# Nanobody mutations at a loop-rich site on glucose-6-phosphate isomerase

The target is glucose-6-phosphate isomerase, an enzyme that interconverts glucose 6-phosphate and fructose 6-phosphate. The site consists mostly of loops, with adjoining strand and helix segments, and the binder is a 122-residue nanobody.

Target sequence (possibly one domain of the enzyme): MADSARRYGLDMAIHHQPLGFSYGEDVTGPMPEIRRLDQIRASLRDPHCDGPQEVYAIAMDVARMQDRETLQKRMLLFGVVTYAAGRLGEEPIRSQGHVHRISQHSGWSPPELYEIWQGSAIIYMQEYVEDDPGRCFAVIAGPGEKVLVPPGWGHATISANPEVPLTFGAWCDREYGFEYEAVRAHKGLAWYPLLQDKHVVWQHNPRYVPGRLQAVTPREYTEFGITPAPIYQQFIDDPARFQFISRPDKTAELWCNFHP

Starting nanobody: QVQLQESGGGLVQAGDSLRLSCTTSGSTFGAFSFGWFRQAPGEEREFGASINPRGRTKYADSVKGRFTISRDNAKNTVYLQMNSLKAEDTAVYYCAAGGGLFTVAEKNYRYWGQGTQVTVSS

In silico complex, binder last:
């Protein structure tokens, strides 16, 4: 299979047995951080389910060597994540769900911009991780498509096709941090994804008040200057383009009216 | 960069009403969540009320039904209407602001005012 990362502007390879990454000569990144099934059970609808023991691998702070100084000065960080194929009992492979911790340099819970490289994703997001979650969205995205998670929203990434791995890259704030406490207090987010005959269907989590879930496809984020090109290439072409990720305070009025 | 200024504190009698104001500097008012916190002498600061950009509110149980938080985006001002005041409401009241989160947790508010004293005499 052709290496999806190179199509998206980074000379690196994605591995699935075992889950991980290897980097070309001009790219550096960390050793993979592996999320094992037992580490995420508390967030699952069935904590005792069977599934792959290595669920997903994360490399935070992947960059071309020549970009590292600029990324540090702009407080940006690029992450690459790959999910195993398969399922978690009745659920698709997914992350636990979290809210971003307040970044000290901006005073905001930073947004995150996803780009799908391989597989089919649902980026689930909800306005609040509280009893009343506000608006809830399932944004369905395939390769090349981009999804923006706004400041402060609770979110999780879901592999919508269990037959293939899910791989994506993301622009993040360099002072990233994840808050899981409210999500775990509700035993997840407001909606649980379930696999039925290759389709994701949704079950409401009763620890949240009843509401609606909207399924949508990604929109264009032209108000943030985002184009169809790979998001790492867009940074190479104009490093300032993603300043809204690390300085969401500078685009505060765009967040007031944000919709997925 | 964001500065918060509380006003409206003072001395009142139990049962009276008082309205606090918190004015912000800057054009980003509409994107912030705001909170009112209070600190009685010798006690830890505690949550009172919060309001988010869409007007959604939260209240501590001790003030629910008596206090109302509101915001006027045109004036860059957040209000706390305090009715049926009790001696136990005596405290310094702080306005706080944070971006992107709607929360009762003090740690999630980046910007703080200097506080205004409210004293409720019996």
């Amino acid at each position: 299979m052709a290496d999806s990362a190179r199509r998206y502007g980074l000379d690196m390879a994605i591995h699935h047995q075992p889950l991980g990454f290897s980097y070309g000569e001009d790219v550096t990144g960390p050793m993979p951080e592996i999320r094992r099934l037992d580490q995420i059970r508390a967030s699952l609808r069935d904590p005792h389910c069977d599934g792959p023991q290595e669920v997903y691998a994360i490399a935070m702070d992947v960059a071309r060597m020549q970009d590292r100084e600029t990324l540090q000065k702009r407080m940006l960080l690029f992450g690459v994540v790959t999910y195993a194929a398969g399922r978690l009992g009745e659920e698709p492979i997914r992350s636990q769900g979290h809210v971003h911790r307040i970044s000290q340099h901006s005073g905001w819970s930073p947004p995150e911009l996803y780009e799908i490289w391989q597989g089919s994703a649902i980026i689930y997001m909800q306005e609040y991780v509280e009893d009343d979650p506000g608006r809830c969205f399932a944004v369905i995205a395939g390769p090349g498509e981009k999804v923006l998670v706004p400041p402060g929203w609770g979110h999780a990434t879901i592999s919508a096709n269990p037959e293939v791995p899910l791989t994506f890259g993301a622009w993040c704030d360099r002072e990233y941090g994840f808050e899981y406490e409210a999500v775990r207090a509700h035993k997840g987010l407001a909606w649980y994804p379930l696999l039925q005959d290759k389709h994701v269907v949704w079950q409401h989590n009763p620890r949240y008040v009843p509401g609606r879930l909207q399924a949508v496809t990604p929109r264009e984020y032209t108000e943030f200057g985002i184009t169809p090109a790979p998001i790492y290439q867009q940074f190479i072409d104009d490093p300032a383009r993603f300043q809204f990720i690390s300085r969401p305070d500078k685009t505060a009025e765009l967040w007031c009216n944000f919709h997925p | 960069q964001v500065q918060l200024q509380e006003s409206g504190g003072g001395l009142v009698q139990a049962g009276d009403s008082l309205r606090l104001s918190c004015t912000t500097s800057g054009s980003t008012f509409g994107a912030f969540s705001f909170g009112w916190f209070r600190q009685a002498p010798g006690e830890e600061r505690e949550f009172g009320a919060s309001i988010n950009p869409r007007g959604r509110t939260k209240y501590a149980d001790s003030v629910k039904g008596r206090f109302t938080i509101s915001r006027d985006n045109a004036k860059n001002t957040v209000y706390l209407q305090m009715n049926s005041l009790k001696a136990e409401d005596t405290a310094v009241y702080y306005c706080a602001a944070g971006g992107g989160l709607f929360t009762v947790a003090e740690k999630n508010y980046r910007y703080w005012g200097q506080g205004t004293q409210v004293t409720v005499s019996s």

Numbering runs sequentially along each chain, without an antibody scheme. All structures and changes in binding described here are computational predictions, not experimental observations.

Initially, the binder's CDR1 rests on target Ala252, CDR2 meets target Glu127, Tyr128, Glu130, Asp132 and Arg135, and CDR3 reaches target residues including Ile102, Tyr128 and Gly152. Each variant is compared with the working design, the best one so far.

## Y111L

Binder Tyr111, in CDR3, has no consistent contact with the target. Replacing it with leucine is predicted to be neutral. Leucine makes no lasting contact either, which probably explains the indifference. The working design keeps tyrosine.

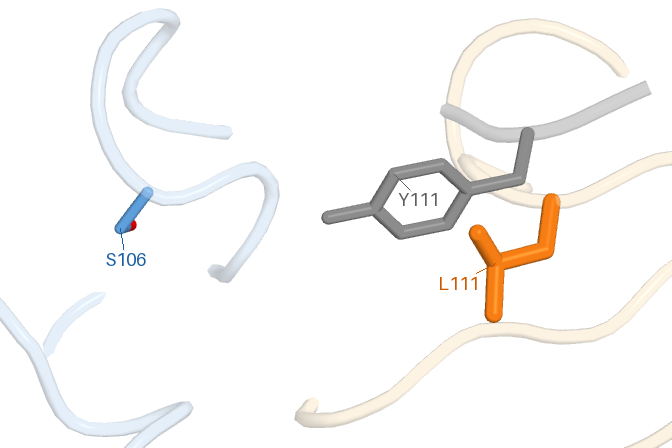
Y111L near target Ser106, with the old side chain in gray, the new one in orange and target residues in blue. These views use one predicted model apiece and draw its polar contacts as dashes; only those that persist from model to model count as bonds in the text.

## R54D

In CDR2, binder Arg54 forms a salt bridge with target Glu127 and lies against target Arg135, despite their like charges. Aspartate here is predicted to be deleterious and is not adopted.

The variant has no reliable pose, so its contacts are unknown. Plausibly, losing the salt bridge and placing a negative charge near Glu127 outweighs any attraction to Arg135.

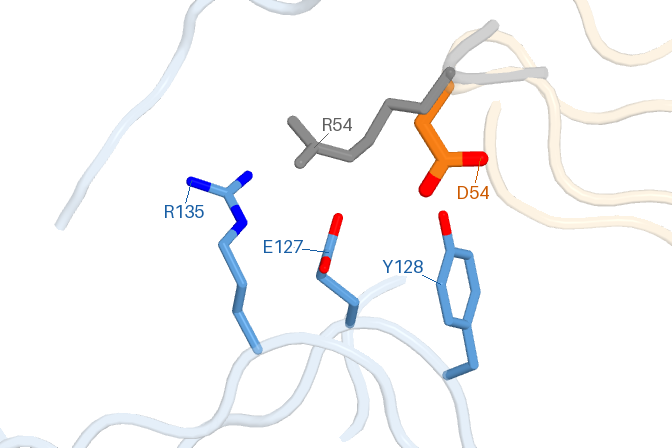
R54D laid onto the earlier design's pose, with target Glu127, Tyr128 and Arg135.

## F102L

The ring of binder Phe102, in CDR3, packs against target Tyr128. The prediction for leucine is deleterious, and the complex cannot be placed with confidence. A smaller, branched side chain may be a poor substitute for a flat ring against tyrosine. Phe102 stays.

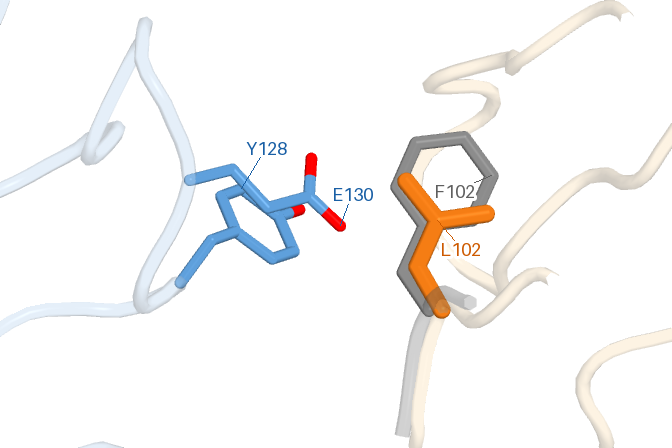
F102L with target Tyr128 and Glu130.

## T103Y

The next CDR3 residue, Thr103, makes no stable contact with the target. A tyrosine in its place is predicted to be deleterious, so threonine is retained. With no trustworthy pose, contacts cannot explain the result, though the larger ring might disturb the loop.

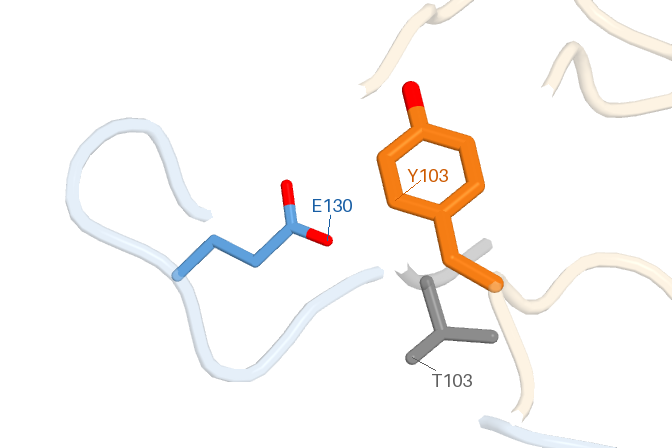
T103Y near target Glu130.

## G30R

Binder Gly30, in CDR1, only grazes target Cys256. Arginine at this position is predicted to be beneficial, and G30R enters the working design.

Arg30 forms a salt bridge with target Glu253 and packs against Cys256. Its length and positive charge appear to suit an acidic patch of helix that glycine cannot reach.

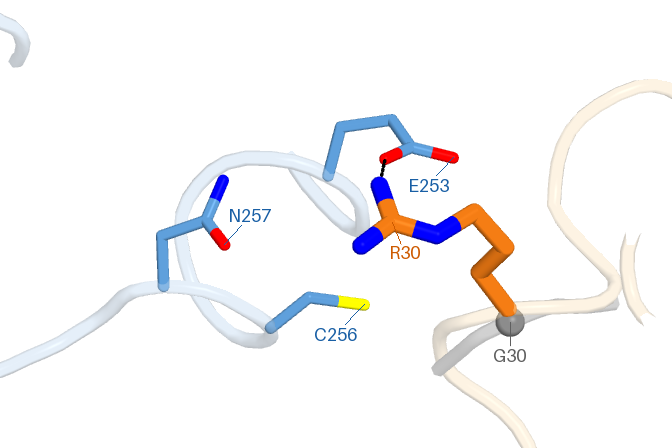
G30R with target Glu253, Cys256 and Asn257.

## R110H

Binder Arg110, in CDR3, hydrogen-bonds to the backbone of target Ser106 and rests on target Gly107. The change to histidine is predicted to be deleterious.

His110 keeps the Gly107 contact, but bonds to the backbone of target Gln104 and packs on that residue. Giving up the Ser106 bond may be the cost, although the contacts alone do not settle it. Arginine remains.

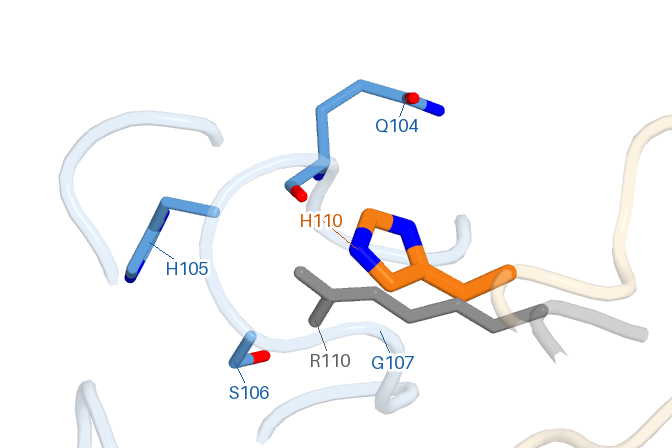
R110H with target Gln104, His105, Ser106 and Gly107.

## N52S

In CDR2, binder Asn52 hydrogen-bonds to target Tyr128. Shortening it to serine is predicted to be beneficial, and the mutation is carried forward.

Ser52 preserves the hydrogen bond and also packs against Tyr128, perhaps because a smaller side chain allows a closer approach. Contacts shift elsewhere too. Binder Asn108 gains a hydrogen bond to the target Ile102 backbone, and binder Arg110 now packs on target Gln104. Binder Arg56 loses its salt bridge to target Glu130, and binder Gly100 its backbone bond to target Gly152. The gain may therefore reflect a wider resettling.

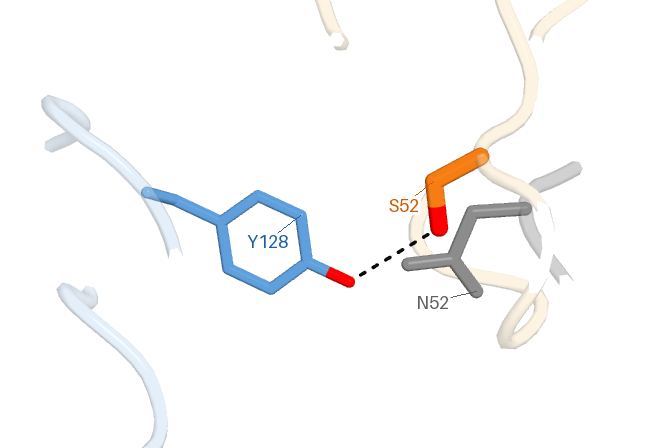
N52S with target Tyr128.

## G100Y

Binder Gly100, in CDR3, lightly brushes target Trp108, Pro151 and Gly152. Tyrosine here is predicted to be strongly deleterious, and the working design is unchanged.

Tyr100 packs against target Trp108, Pro151, Trp255 and Cys256 and hydrogen-bonds to the Trp255 backbone. Meanwhile, binder Leu101 trades target Gly152 for Ser109, binder Asn108 loses its bond to target Ile102, and binder Arg110 no longer packs on target Gln104. The rigid ring may fit only by displacing the rest of CDR3.

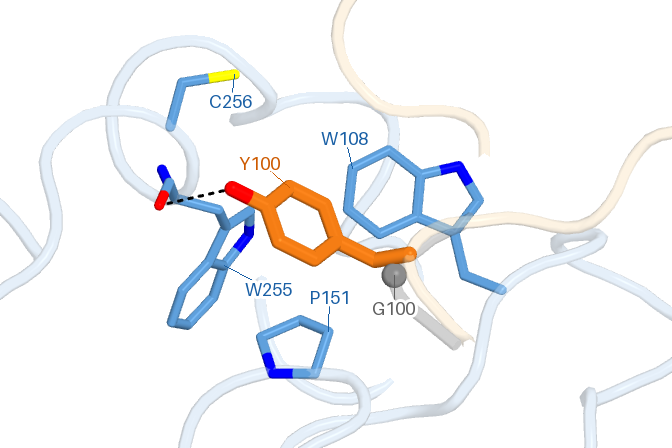
G100Y with target Trp108, Pro151, Trp255 and Cys256.

## Y111G

In the current working design, binder Tyr111 hydrogen-bonds to the target Ser106 backbone and packs on target Gly107. Removing its side chain is predicted to be deleterious, so tyrosine stays.

Gly111 has no consistent target contact. Binder Arg110 gains packing on target Ile102, but binder Asn108 loses its bond there, and binder Leu101 leaves target Val99. The earlier leucine was tolerated when this position made no steady contact. Glycine probably costs more because it removes contacts and may loosen the loop.

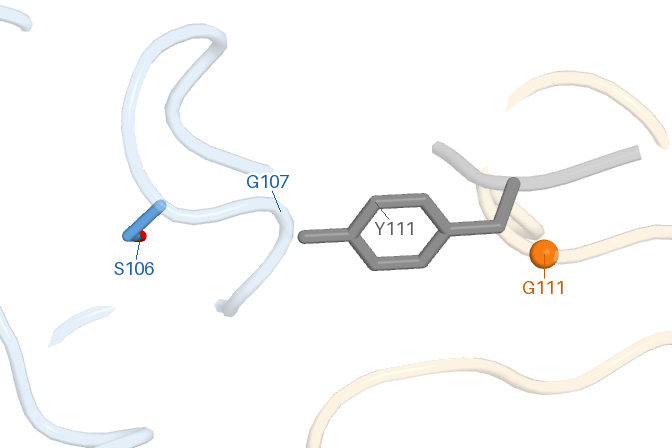
Y111G with target Ser106 and Gly107.

## R56K

Binder Arg56, in CDR2, packs on target Tyr128 and Asp132, engaging the latter through a salt bridge and a hydrogen bond to its backbone. Lysine is predicted to be neutral and is not taken up.

Lys56 gives up Asp132 and packs on target Tyr128 and Glu130, while binder Arg54 gains packing on target Glu127. Either long, positive side chain seems adequate beside this acidic loop.

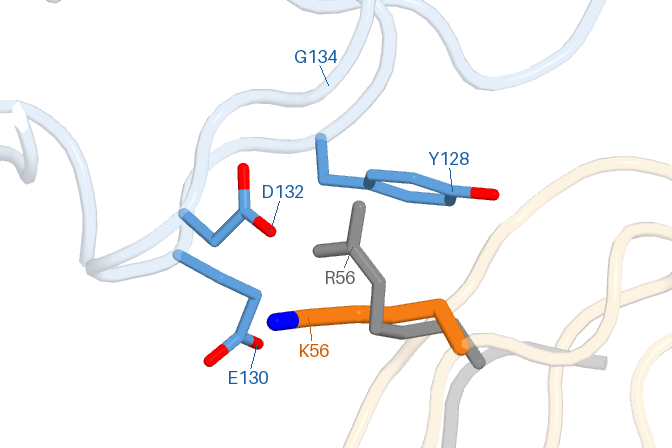
R56K with target Tyr128, Glu130, Asp132 and Gly134.

## F32Y

Binder Phe32, in CDR1, makes only glancing contact with target Trp108. Adding a hydroxyl to give tyrosine is predicted to be beneficial. Tyr32 both hydrogen-bonds to Trp108 and packs against it, suggesting that the polar tip secures a previously loose ring. F32Y joins the working design.

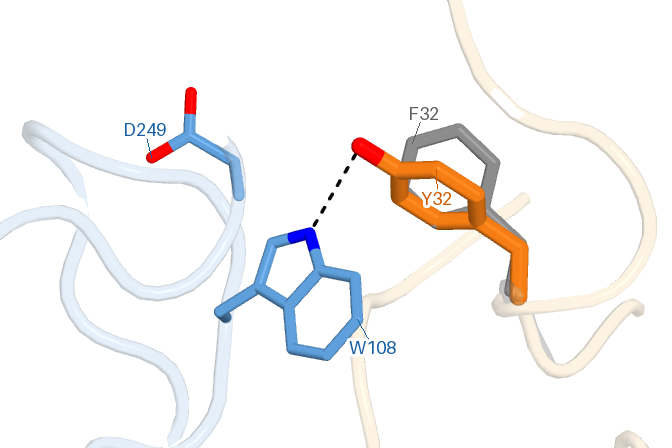
F32Y with target Trp108 and Asp249.

## R110H with Ser52 and Tyr32 present

Binder Arg110 now hydrogen-bonds to the target Gln104 backbone and packs on Gln104 and Gly107. In this setting, histidine is predicted to be neutral.

His110 preserves those contacts and adds a further hydrogen bond to Gln104. Arginine no longer has a Ser106 bond to lose, which may be why the same mutation fares differently. The working design keeps Arg110.

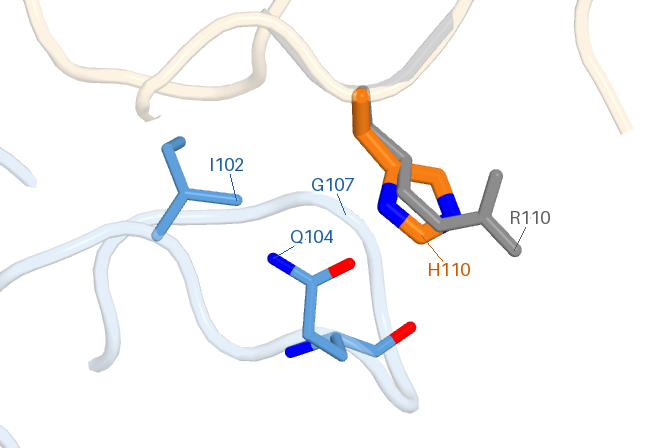
R110H with target Ile102, Gln104 and Gly107.

## G100M

Binder Gly100 still makes only faint contact with target Trp108, Pro151 and Gly152. For methionine, the predicted effect is beneficial, and the mutation is kept.

Met100 packs against target Trp108, Pro151, Trp255 and Cys256. Binder Asn108 gains contact with target Arg101, while binder Thr28 and Ala31 lose packing on target Glu253 and Ala252, respectively. Tyrosine reached the same hydrophobic pocket, but flexible methionine probably fills it without dislodging CDR3. The comparison is imperfect because F32Y was absent then.

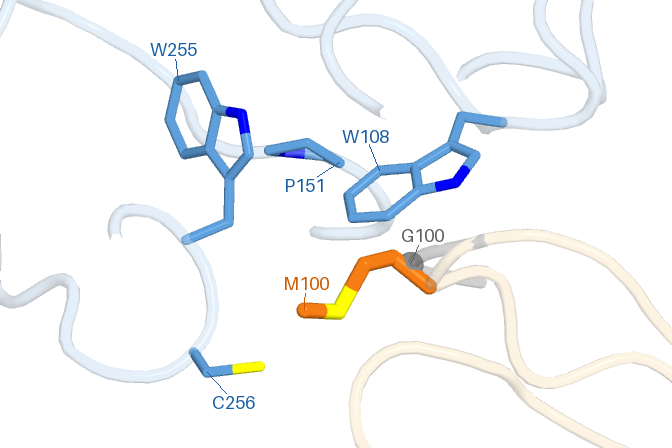
G100M with target Trp108, Pro151, Trp255 and Cys256.

## L101W

Binder Leu101, in CDR3, packs against target Val99, Arg101 and Ile102. Enlarging it to tryptophan is predicted to be strongly deleterious, so leucine remains.

Trp101 touches target Val99, His100, Ile102, Ser109 and Gly152. However, binder Gly99 loses its backbone bond to target Ser109, and binder Met100 loses target Cys256. The bulky ring likely pushes its neighbours out of position, a cost not offset by easing the like-charge contact between binder Lys107 and target Arg101.

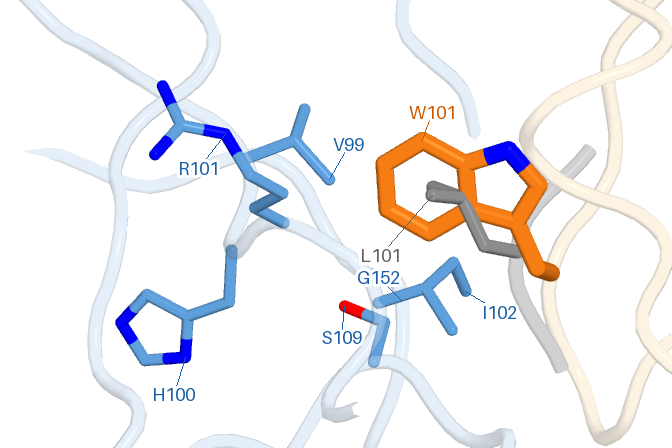
L101W with target Val99, His100, Arg101, Ile102, Ser109 and Gly152.

## The resulting design

The best design overall is G30R+F32Y+N52S+G100M. It is predicted to bind far better than the starting nanobody, and its interface is modelled with confidence.

Final sequence: QVQLQESGGGLVQAGDSLRLSCTTSGSTFRAYSFGWFRQAPGEEREFGASISPRGRTKYADSVKGRFTISRDNAKNTVYLQMNSLKAEDTAVYYCAAGGMLFTVAEKNYRYWGQGTQVTVSS

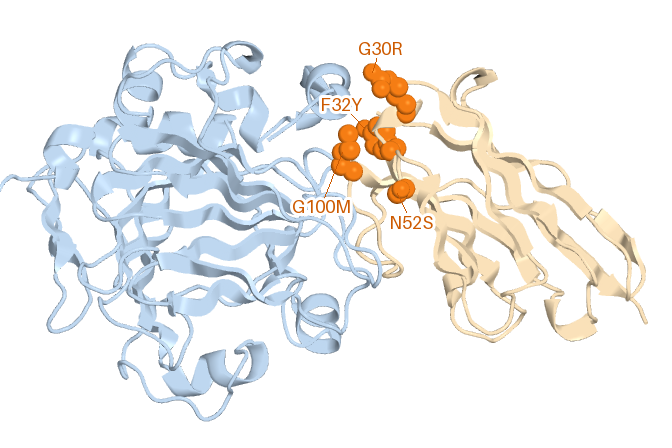
The whole final complex, with the target in pale blue, the binder in pale orange and side chains that differ from the start as orange spheres.

## What this target wants from a binder

The predictions favor positive binder side chains facing the target's acidic residues: Arg30 at Glu253, Arg54 at Glu127, and arginine or lysine at position 56 near Glu130 and Asp132. Binder Lys58 and Lys107 also form modelled salt bridges, with target Glu130 and Glu179, but neither was varied.

The target's aromatic residues appear to want closely fitted partners. Tyr128 is best served by the binder's small, polar Ser52 and aromatic Phe102, and Trp108 by a hydrogen-bonding Tyr32. The pocket lined by target Trp108, Pro151, Trp255 and Cys256 favors a flexible, hydrophobic Met100, with binder Leu101 alongside on target Val99 and Ile102. Binder Arg110 and Tyr111 hold the target's Gln104–Gly107 loop, where tolerance for substitution seems to depend on the surrounding design.

The predictions argue against aspartate at binder position 54, leucine at 102, glycine at 111, and the bulky rings tried at 100, 101 and 103. New contacts appear to help most when the rest of CDR3 can stay in place.